Designing a minibinder against an archaeal cofactor biosynthesis domain

A tyrosine stands out from a loop at one side of this binding site, offering a broad ring to pack against. Beyond it lie helical stretches with prolines, glycines, a lysine and two neighboring histidines. The target is a dinitrogenase iron-molybdenum cofactor biosynthesis domain-containing protein from a Candidatus Bathyarchaeota archaeon. All structures and binding effects here are model predictions, not experimental findings.

Target sequence: MVKLKIAVPTKAYAGLEDVVSEVFGKAKTFTIVEVENGQIRNVHVIDNPAASYDYGSGPVAVKTLADLKVDFVLAAELGPGASGLLEHHNIRKVLVKPNTKVSDAVKENVAKLKV

Starting binder sequence: EIEFENGILIIRITIEDDDGITEITILILVEDNRQGKRLILIVIAIKKDGRKIVIYIFIYSSGRIRIVIDRSQ

This is the structural model for those sequences.
């Protein structure tokens, strides 16, 4: 049984119907998608505490996701601070197009997420 | 000005002189991974005259140091 926790920087609170944000550290929300055996089992949305930081929002966002024990990030961009911390925490990154629907981004990348 | 928020040390410095205002923001994050390895990340943001430079200093438990400089102009 393979359980994965996937974080997607998103624009609002629409869950799977939301879209991938253009930005990572300053994204309004993160949509957390739990996948079990290739199937979406749970979705919840959190406000991004890093969004209020003028600087260092990428690193702060990664700290938040690591605390939530996220396995994968599907994002449109990642700065050097975010990328370095993701690597340190062994959180895999997958680059996706901005404004892709969350459900589509997860489903299109499910094969890469099976580790 | 020195703050400690969510395990992050934040230092804000404002320099006012005849040449204008310089704002320096320093964040220090200490991150332990699942293998118990520590990373210290220091983020230094310097803003003057609409220009900004962000310096990332990664200090690994091995003693390795990685520095990345990001200029936004």
């Amino acid at each position: 049984m393979v359980k994965l926790k996937i974080a997607v920087p998103t624009k609002a609170y629409a869950g799977l119907e939301d879209v991938v944000s253009e930005v990572f550290g300053k994204a309004k929300t993160f949509t957390i998608v739990e996948v079990e055996n290739g199937q979406i089992r749970n979705v919840h949305v959190i406000d991004n505490p890093a969004a209020s930081y003028d600087y260092g929002s990428g690193p702060v966002a990664v700290k938040t996701l690591a605390d939530l024990k996220v396995d994968f990030v599907l994002a449109a961009e990642l700065g050097p601070g975010a990328s370095g911390l993701l690597e340190h925490h062994n959180i895999r990154k997958v680059l996706v197009k901005p404004n892709t629907k969350v459900s589509d981004a997860v489903k299109e990348n499910v094969a890469k997420l099976k580790v | 000005e020195i703050e400690f928020e969510n395990g992050i040390l934040i230092i804000r410095i404002t320099i006012e002189d005849d040449d204008g205002i310089t704002e320096i923001t320093i964040l220090i994050l200490v991150e332990d991974n699942r293998q118990g390895k520590r990373l210290i990340l220091i983020v230094i943001a310097i803003k003057k005259d609409g220009r900004k430079i962000v310096i990332y200093i990664f200090i690994y438990s091995s003693g390795r140091i990685r520095i990345v400089i990001d200029r936004s102009q």

The 73-residue binder meets the site with a set of strands. Every mutation is in the binder, and each design is compared with the parent sequence, the best one found up to that point.

Q: What do K52R, V54E and D70Q do to the starting binder?

A: Expected binding is about unchanged. On strand 5, the new arginine rests against target Tyr55 as the lysine did, while position 54 still only grazes that ring. Binder Gln70 adds contact with target Pro80, without evident benefit. The mutations are not kept.

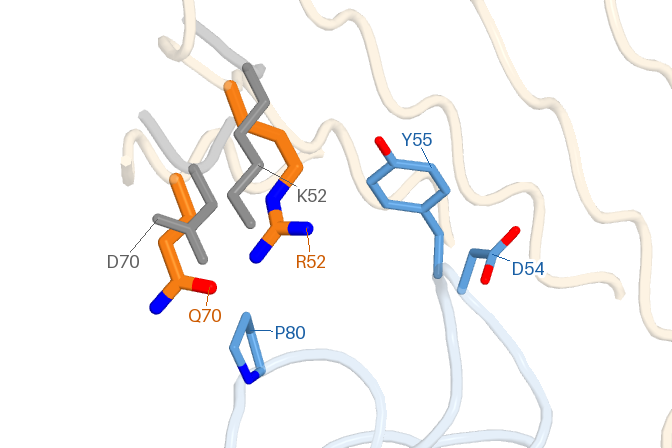
K52R and D70Q near target Asp54, Tyr55 and Pro80, with old side chains in gray, new ones in orange and target residues in blue. The close-ups each come from a single predicted structure, whose polar contacts are dashed; the discussion ignores those that don't recur across predictions.

Q: How does a design with E31Y, L41W and V43S fare?

A: It is expected to be a much weaker binder, and its position on the target is uncertain. In the parent sequence, Glu31 forms a salt bridge with target Lys63 and hydrogen bonds with His88 and His89, while binder Leu41 lies against target Pro59 and Leu85. Large rings may not fit here, though Ser43 could also contribute.

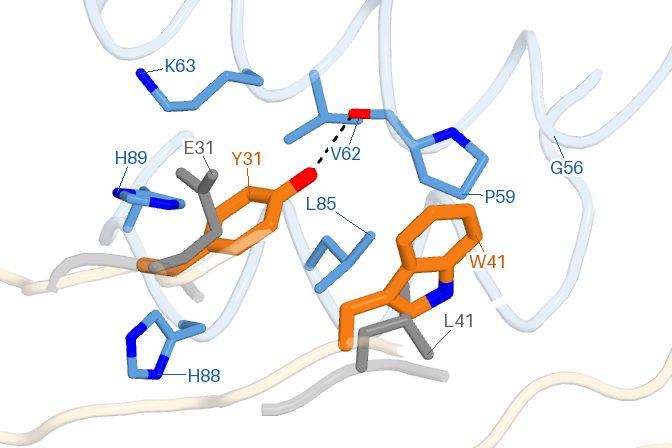
E31Y and L41W with target Pro59, Lys63, Leu85, His88 and His89.

Q: What happens with I8Y, F58L and V68M?

A: Predicted binding falls sharply, and no reliable bound arrangement emerges. The original residues all make nonpolar contacts: Ile8 with target Val60 and Lys63, Phe58 with target Gly84, and Val68 with target Pro80. Reshaping them together probably spoils the fit.

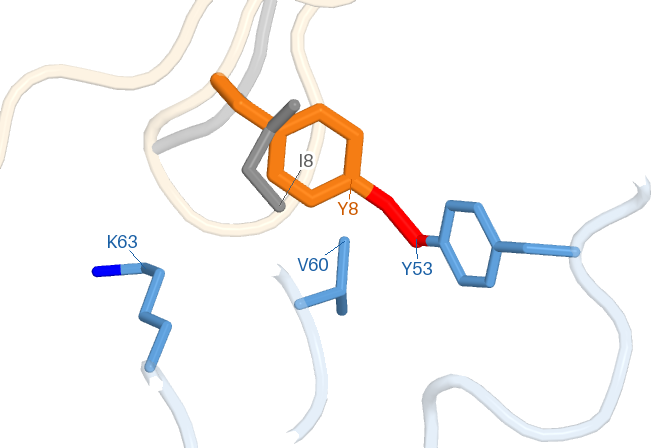
I8Y beside target Tyr53, Val60 and Lys63.

Q: What about D32Y on strand 3 and Q35N in the following loop?

A: The design is expected to bind about as well as the parent sequence, which is retained. Before and after, position 32 only brushes target His88 and His89, and position 35 only brushes target Asn90. Binder Asn33 gains a backbone hydrogen bond to target His88, to little apparent effect.

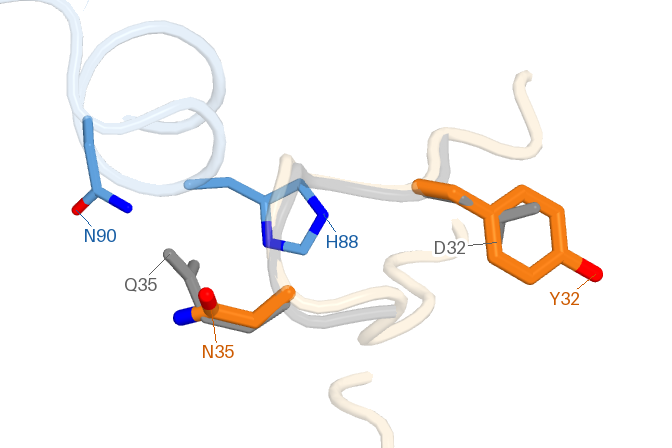
D32Y and Q35N near target His88 and Asn90.

Q: How do N33D and R38N affect binding?

A: A much weaker binder is expected. Binder Asp33 still touches target His88 but loses the hydrogen bond that asparagine made to its backbone. Aspartate lacks the amide's hydrogen donor, which may explain this. Position 38 stays marginal to the interface, though its effect cannot be separated.

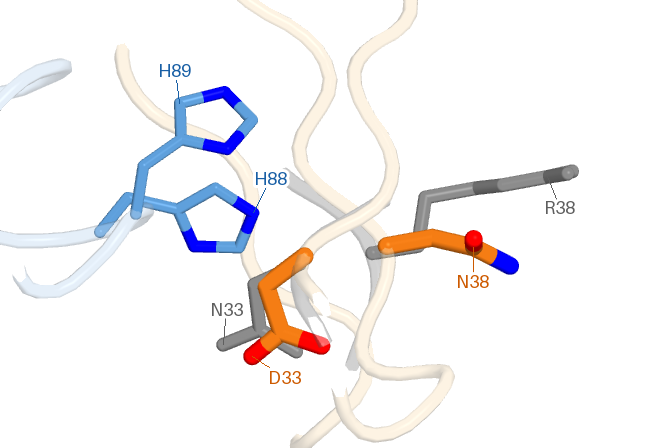
N33D and R38N beside target His88 and His89.

Q: What follows from D18E, A45G and D70Q?

A: This design is expected to be a stronger binder and becomes the parent sequence. Removing the methyl group at position 45 on strand 4 loosens its contact with target Tyr55, and binder Val54 now packs on the ring, perhaps because it has room to settle. Binder Gln70 again reaches target Pro80, while Glu18 makes no lasting contact. No mutation can be credited alone.

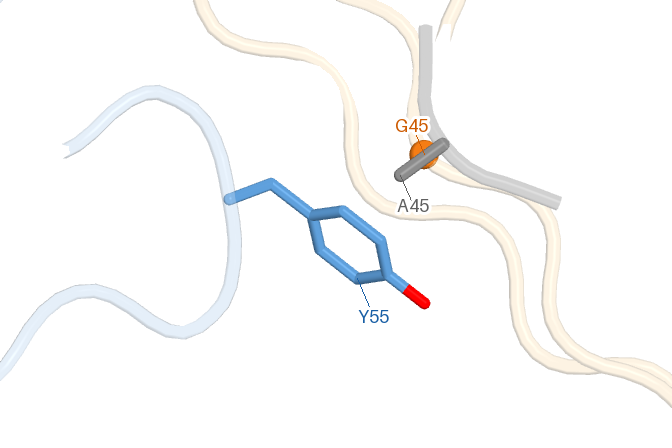
A45G next to target Tyr55.

Q: What is the effect of L41R and I46L on strand 4?

A: The expectation is a far weaker binder, with no dependable placement on the target. Binder Ile46 hardly meets target Tyr55, so suspicion falls on Arg41, which puts a long, charged chain where leucine covered the nonpolar target Pro59 and Leu85.

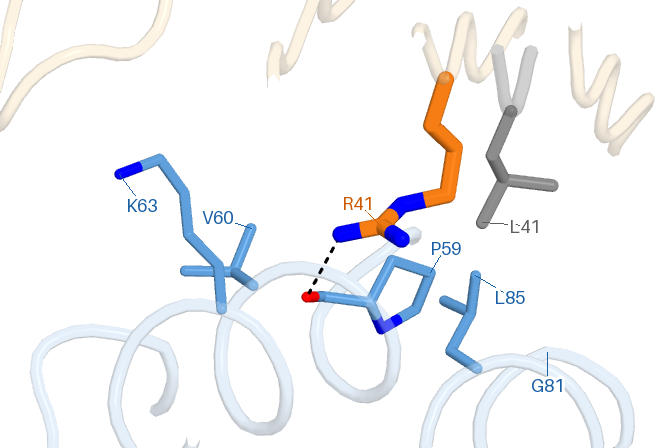
L41R among target Pro59, Val60, Lys63, Gly81 and Leu85.

Q: And T25V with K37L?

A: Expected strength stays level, so neither is adopted. Valine resembles threonine in shape and keeps the contact with target Tyr55. Binder position 37 keeps its backbone hydrogen bond to target His88, an interaction that needs no particular side chain.

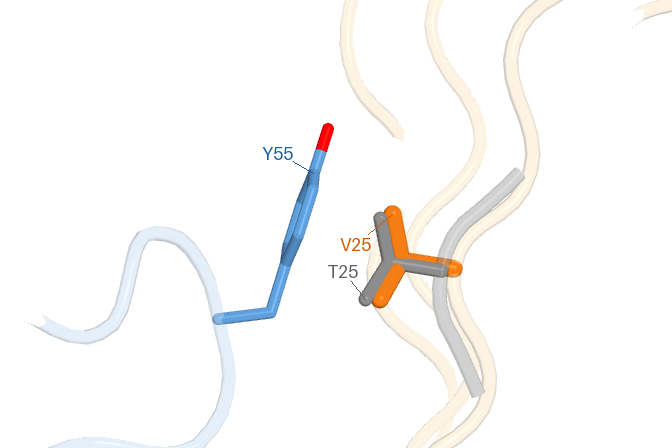
T25V beside target Tyr55.

Q: What does combining D49H, K52R and V54E do?

A: A stronger binder is expected, and all three are carried forward. Where the lysine only skimmed target Tyr55, binder Arg52 packs on it, forms a salt bridge with target Asp54 and hydrogen bonds to that aspartate's backbone. Binder Glu54 maintains the ring contact, and His49 has no steady partner. K52R and V54E brought no gain earlier, so their value may depend on the surrounding sequence, perhaps on binder Gly45.

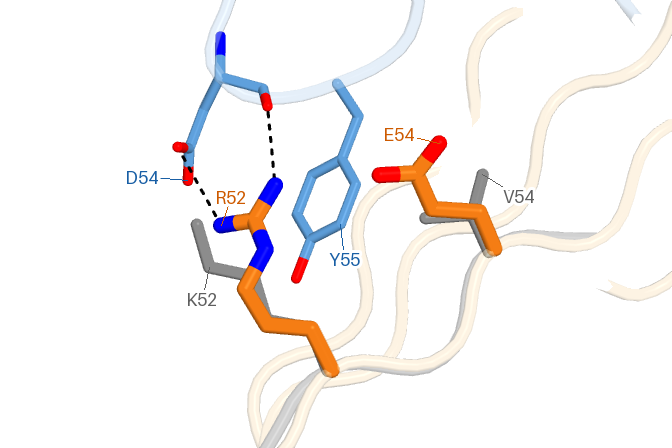
K52R and V54E with target Asp54 and Tyr55.

Q: How does the binder respond to E1D, I8V and K37D?

A: No real change in binding is predicted, and the parent sequence stands. The smaller Val8 gives up target Val60 but still touches Lys63. Binder Asp37 preserves the backbone bond to target His88, and position 1 stays outside the interface.

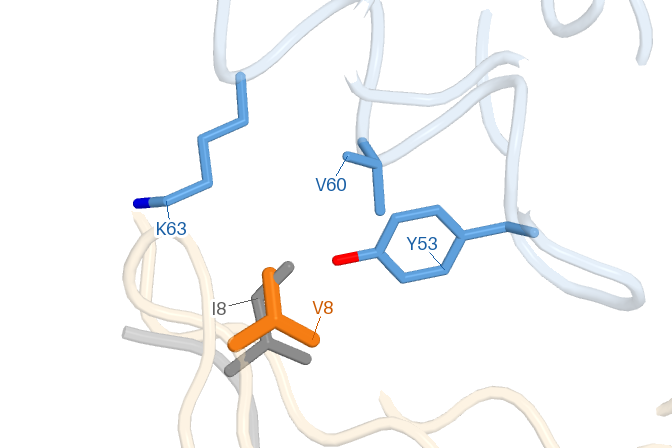
I8V near target Tyr53, Val60 and Lys63.

Q: What comes of D32E and Y56N?

A: The result is expected to be a weaker binder. Binder Tyr56 on strand 5 covers target Pro59, Pro80 and Gly81, a surface suited to a flat ring, and asparagine retains only glancing contact. That seems the likelier cause, since position 32 remains peripheral. New packing of binder Val43 on target Tyr55 does not compensate.

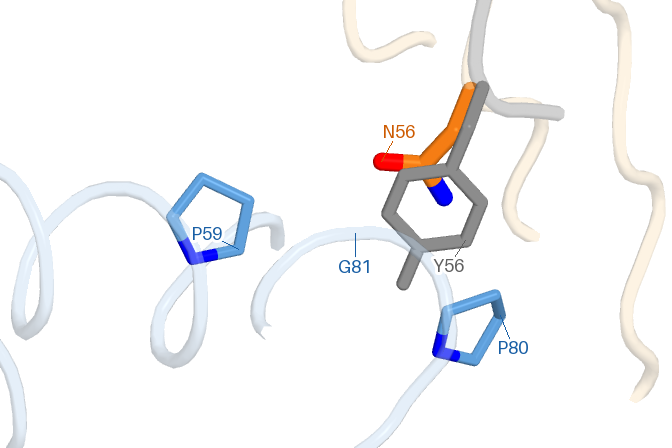
Y56N facing target Pro59, Pro80 and Gly81.

Q: What happens when I13E accompanies K37D?

A: The pair is expected to make a stronger binder, and both enter the parent sequence. The contacts do not explain why. Position 13 on strand 2 has no steady target partner either way, and position 37 keeps the same backbone bond to target His88.

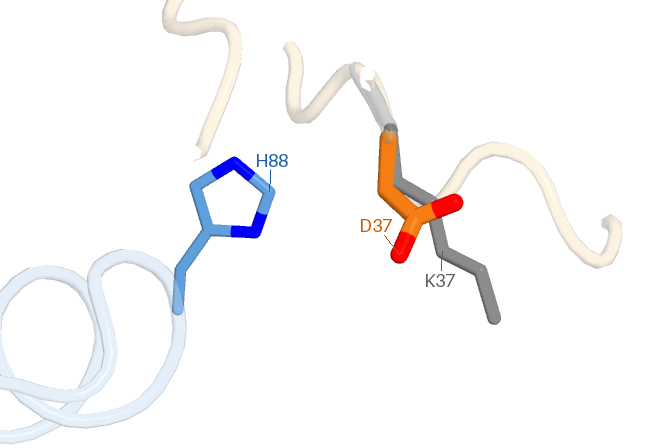
K37D beside target His88.

Q: How does a design with R34Y, V43Q and F58T compare?

A: It is expected to be a far weaker binder. Binder position 34 loses a salt bridge with target Asp71, and the short Thr58 no longer reaches target Gly84. Binder Gln43 gains target Tyr55 and binder Arg12 pairs with target Asp54, but contacts with target Tyr53, Pro59 and Lys63 are lost elsewhere, suggesting that the sheet shifts.

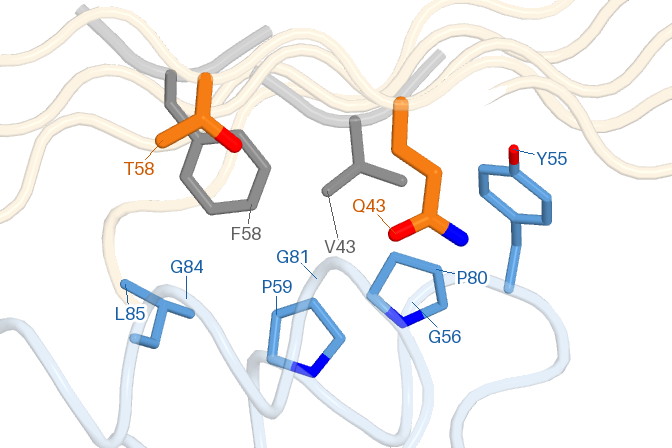
V43Q and F58T with target Tyr55, Pro59, Pro80, Gly84 and Leu85.

Q: What do E5K, N33R and L41I bring?

A: They bring a large drop in predicted binding. Binder Arg33 keeps the asparagine's contacts with target His88, but binder Asp37 loses its backbone bond there. Ile41 touches target Leu85 in place of Pro59, and Lys5 loses a faint contact with target Tyr53. Even leucine's isomer may fit differently, although the cause is not isolated.

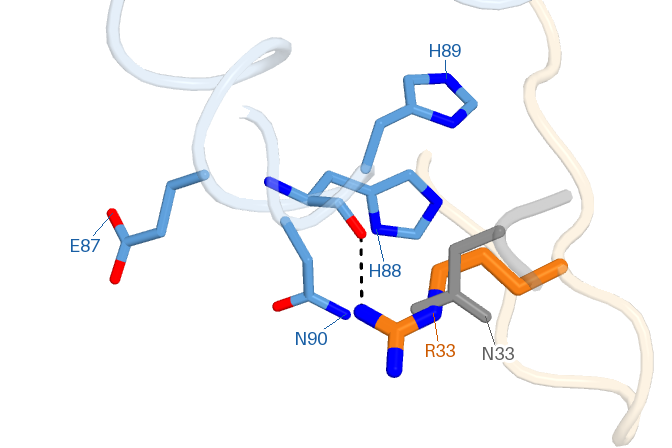
N33R near target Glu87, His88, His89 and Asn90.

Q: What is the outcome of I8M, D37S and K47I?

A: A substantially weaker binder is expected. Binder Met8 keeps target Val60 but trades Lys63 for Tyr53, and binder Tyr56 comes away from target Pro59. Positions 37 and 47 retain their contacts, so the longer chain at position 8 is a plausible culprit.

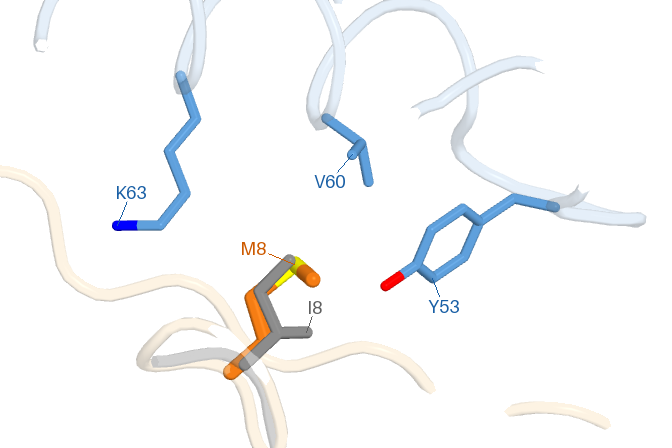
I8M among target Tyr53, Val60 and Lys63.

Q: What if N6L joins the charge swap R52E and E54R?

A: This is expected to be a much weaker binder. Binder Glu52 loses the arginine's bonds to target Asp54, whose negative charge probably repels it, and scarcely meets Tyr55. Binder Arg54 packs on that tyrosine without pairing with the aspartate. Binder Arg12 does pair with it, evidently to little avail, and Leu6 stays marginal.

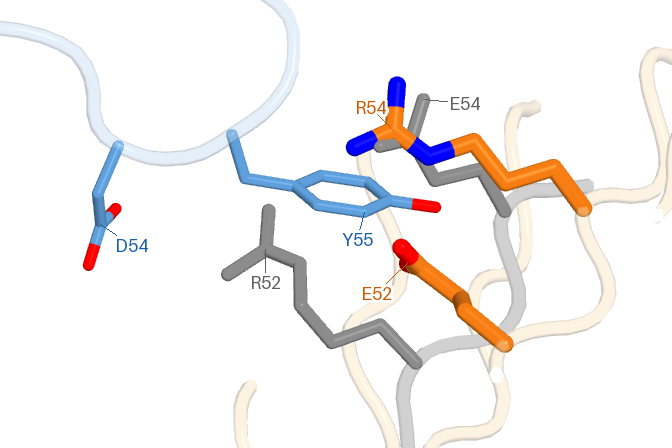
R52E and E54R beside target Asp54 and Tyr55.

Q: How do the conservative mutations E5D, E31D and K47R fare?

A: The design is expected to be a weaker binder. Binder Asp31 keeps the salt bridge and hydrogen bonds, but the shorter chain packs on target His89 instead of Lys63 and Leu85, suggesting that length matters as well as charge. Binder Ile8 also loses target Lys63. Asp5 gains a hydrogen bond to target Tyr53, while Arg47 only grazes target Tyr55.

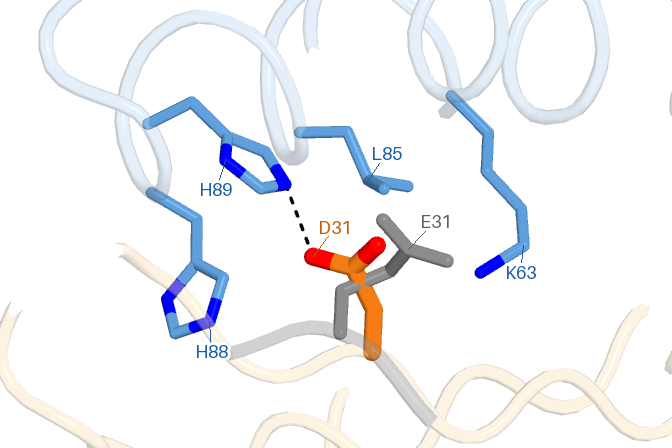
E31D with target Lys63, Leu85, His88 and His89.

Q: What about E31D together with R52Q?

A: Here a far weaker binder is expected. Binder Asp31 again loses packing on target Lys63 and Leu85, and now also the backbone bond to His88. Neutral Gln52 hydrogen bonds to target Tyr55 but abandons Asp54. The steeper decline fits a role for the arginine's charge, though the two designs also differ elsewhere.

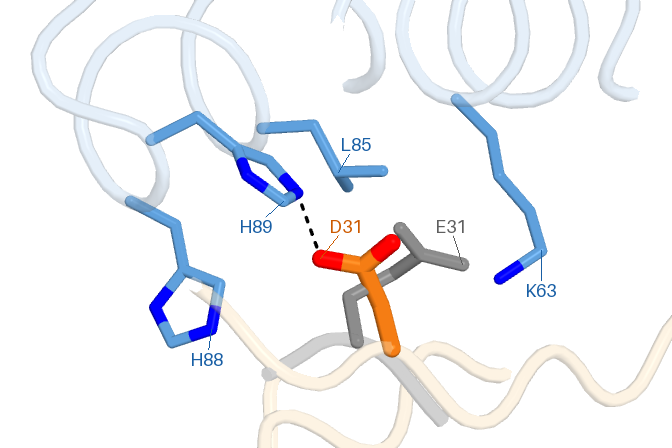
E31D surrounded by target Lys63, Leu85, His88 and His89.

Q: What results from I8L, Q35F and L39K?

A: Expected binding is much weaker. Like methionine, Leu8 exchanges target Lys63 for Tyr53. Phe35 cannot make the hydrogen bond that glutamine forms with target Asn90 in the parent sequence. Binder Lys39 stays on target His88 and bonds to the backbone of Gly84, but binder Phe58 loses that glycine. Any of these could contribute.

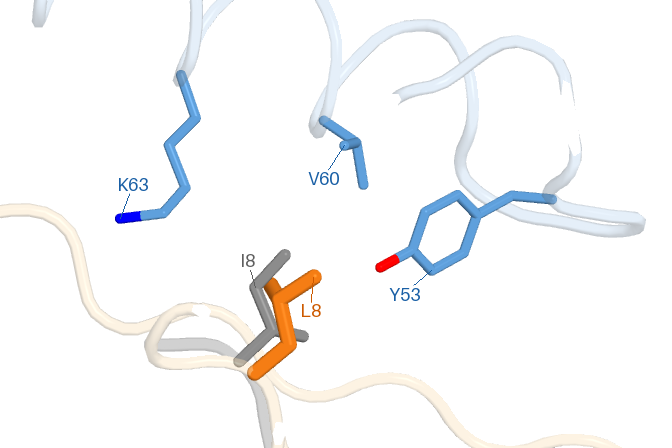
I8L near target Tyr53, Val60 and Lys63.

The best design overall carries I13E, D18E, K37D, A45G, D49H, K52R, V54E and D70Q. It is expected to be a much stronger binder than the starting sequence, and its interface is predicted with confidence.

Best binder sequence: EIEFENGILIIRETIEDEDGITEITILILVEDNRQGDRLILIVIGIKKHGRRIEIYIFIYSSGRIRIVIQRSQ

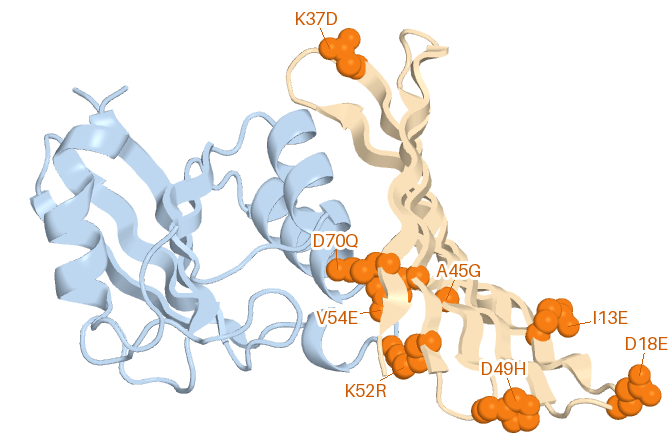
The whole final complex, with the target in pale blue, the binder in pale orange and side chains that differ from the start as orange spheres.

Because the mutations came in groups, preferences at single positions are inferences. Around target Asp54 and Tyr55, the predictions favor a positive arginine at binder position 52, alongside Gly45 and Glu54. Over the target's prolines and glycines, they favor aromatic rings at binder positions 56 and 58 and leucine at 41. At position 8, compact isoleucine or valine stays against target Lys63. For target Lys63, His88 and His89, they favor the reach and charge of binder Glu31, supported by Asn33, with binder Arg34 and Gln35 meeting target Asp71 and Asn90. Position 37 binds through its backbone and accepts varied side chains.

The predictions argue against bulk or charge at binder position 41, small replacements for the rings, a shorter acid at 31, and removing the positive charge at 52.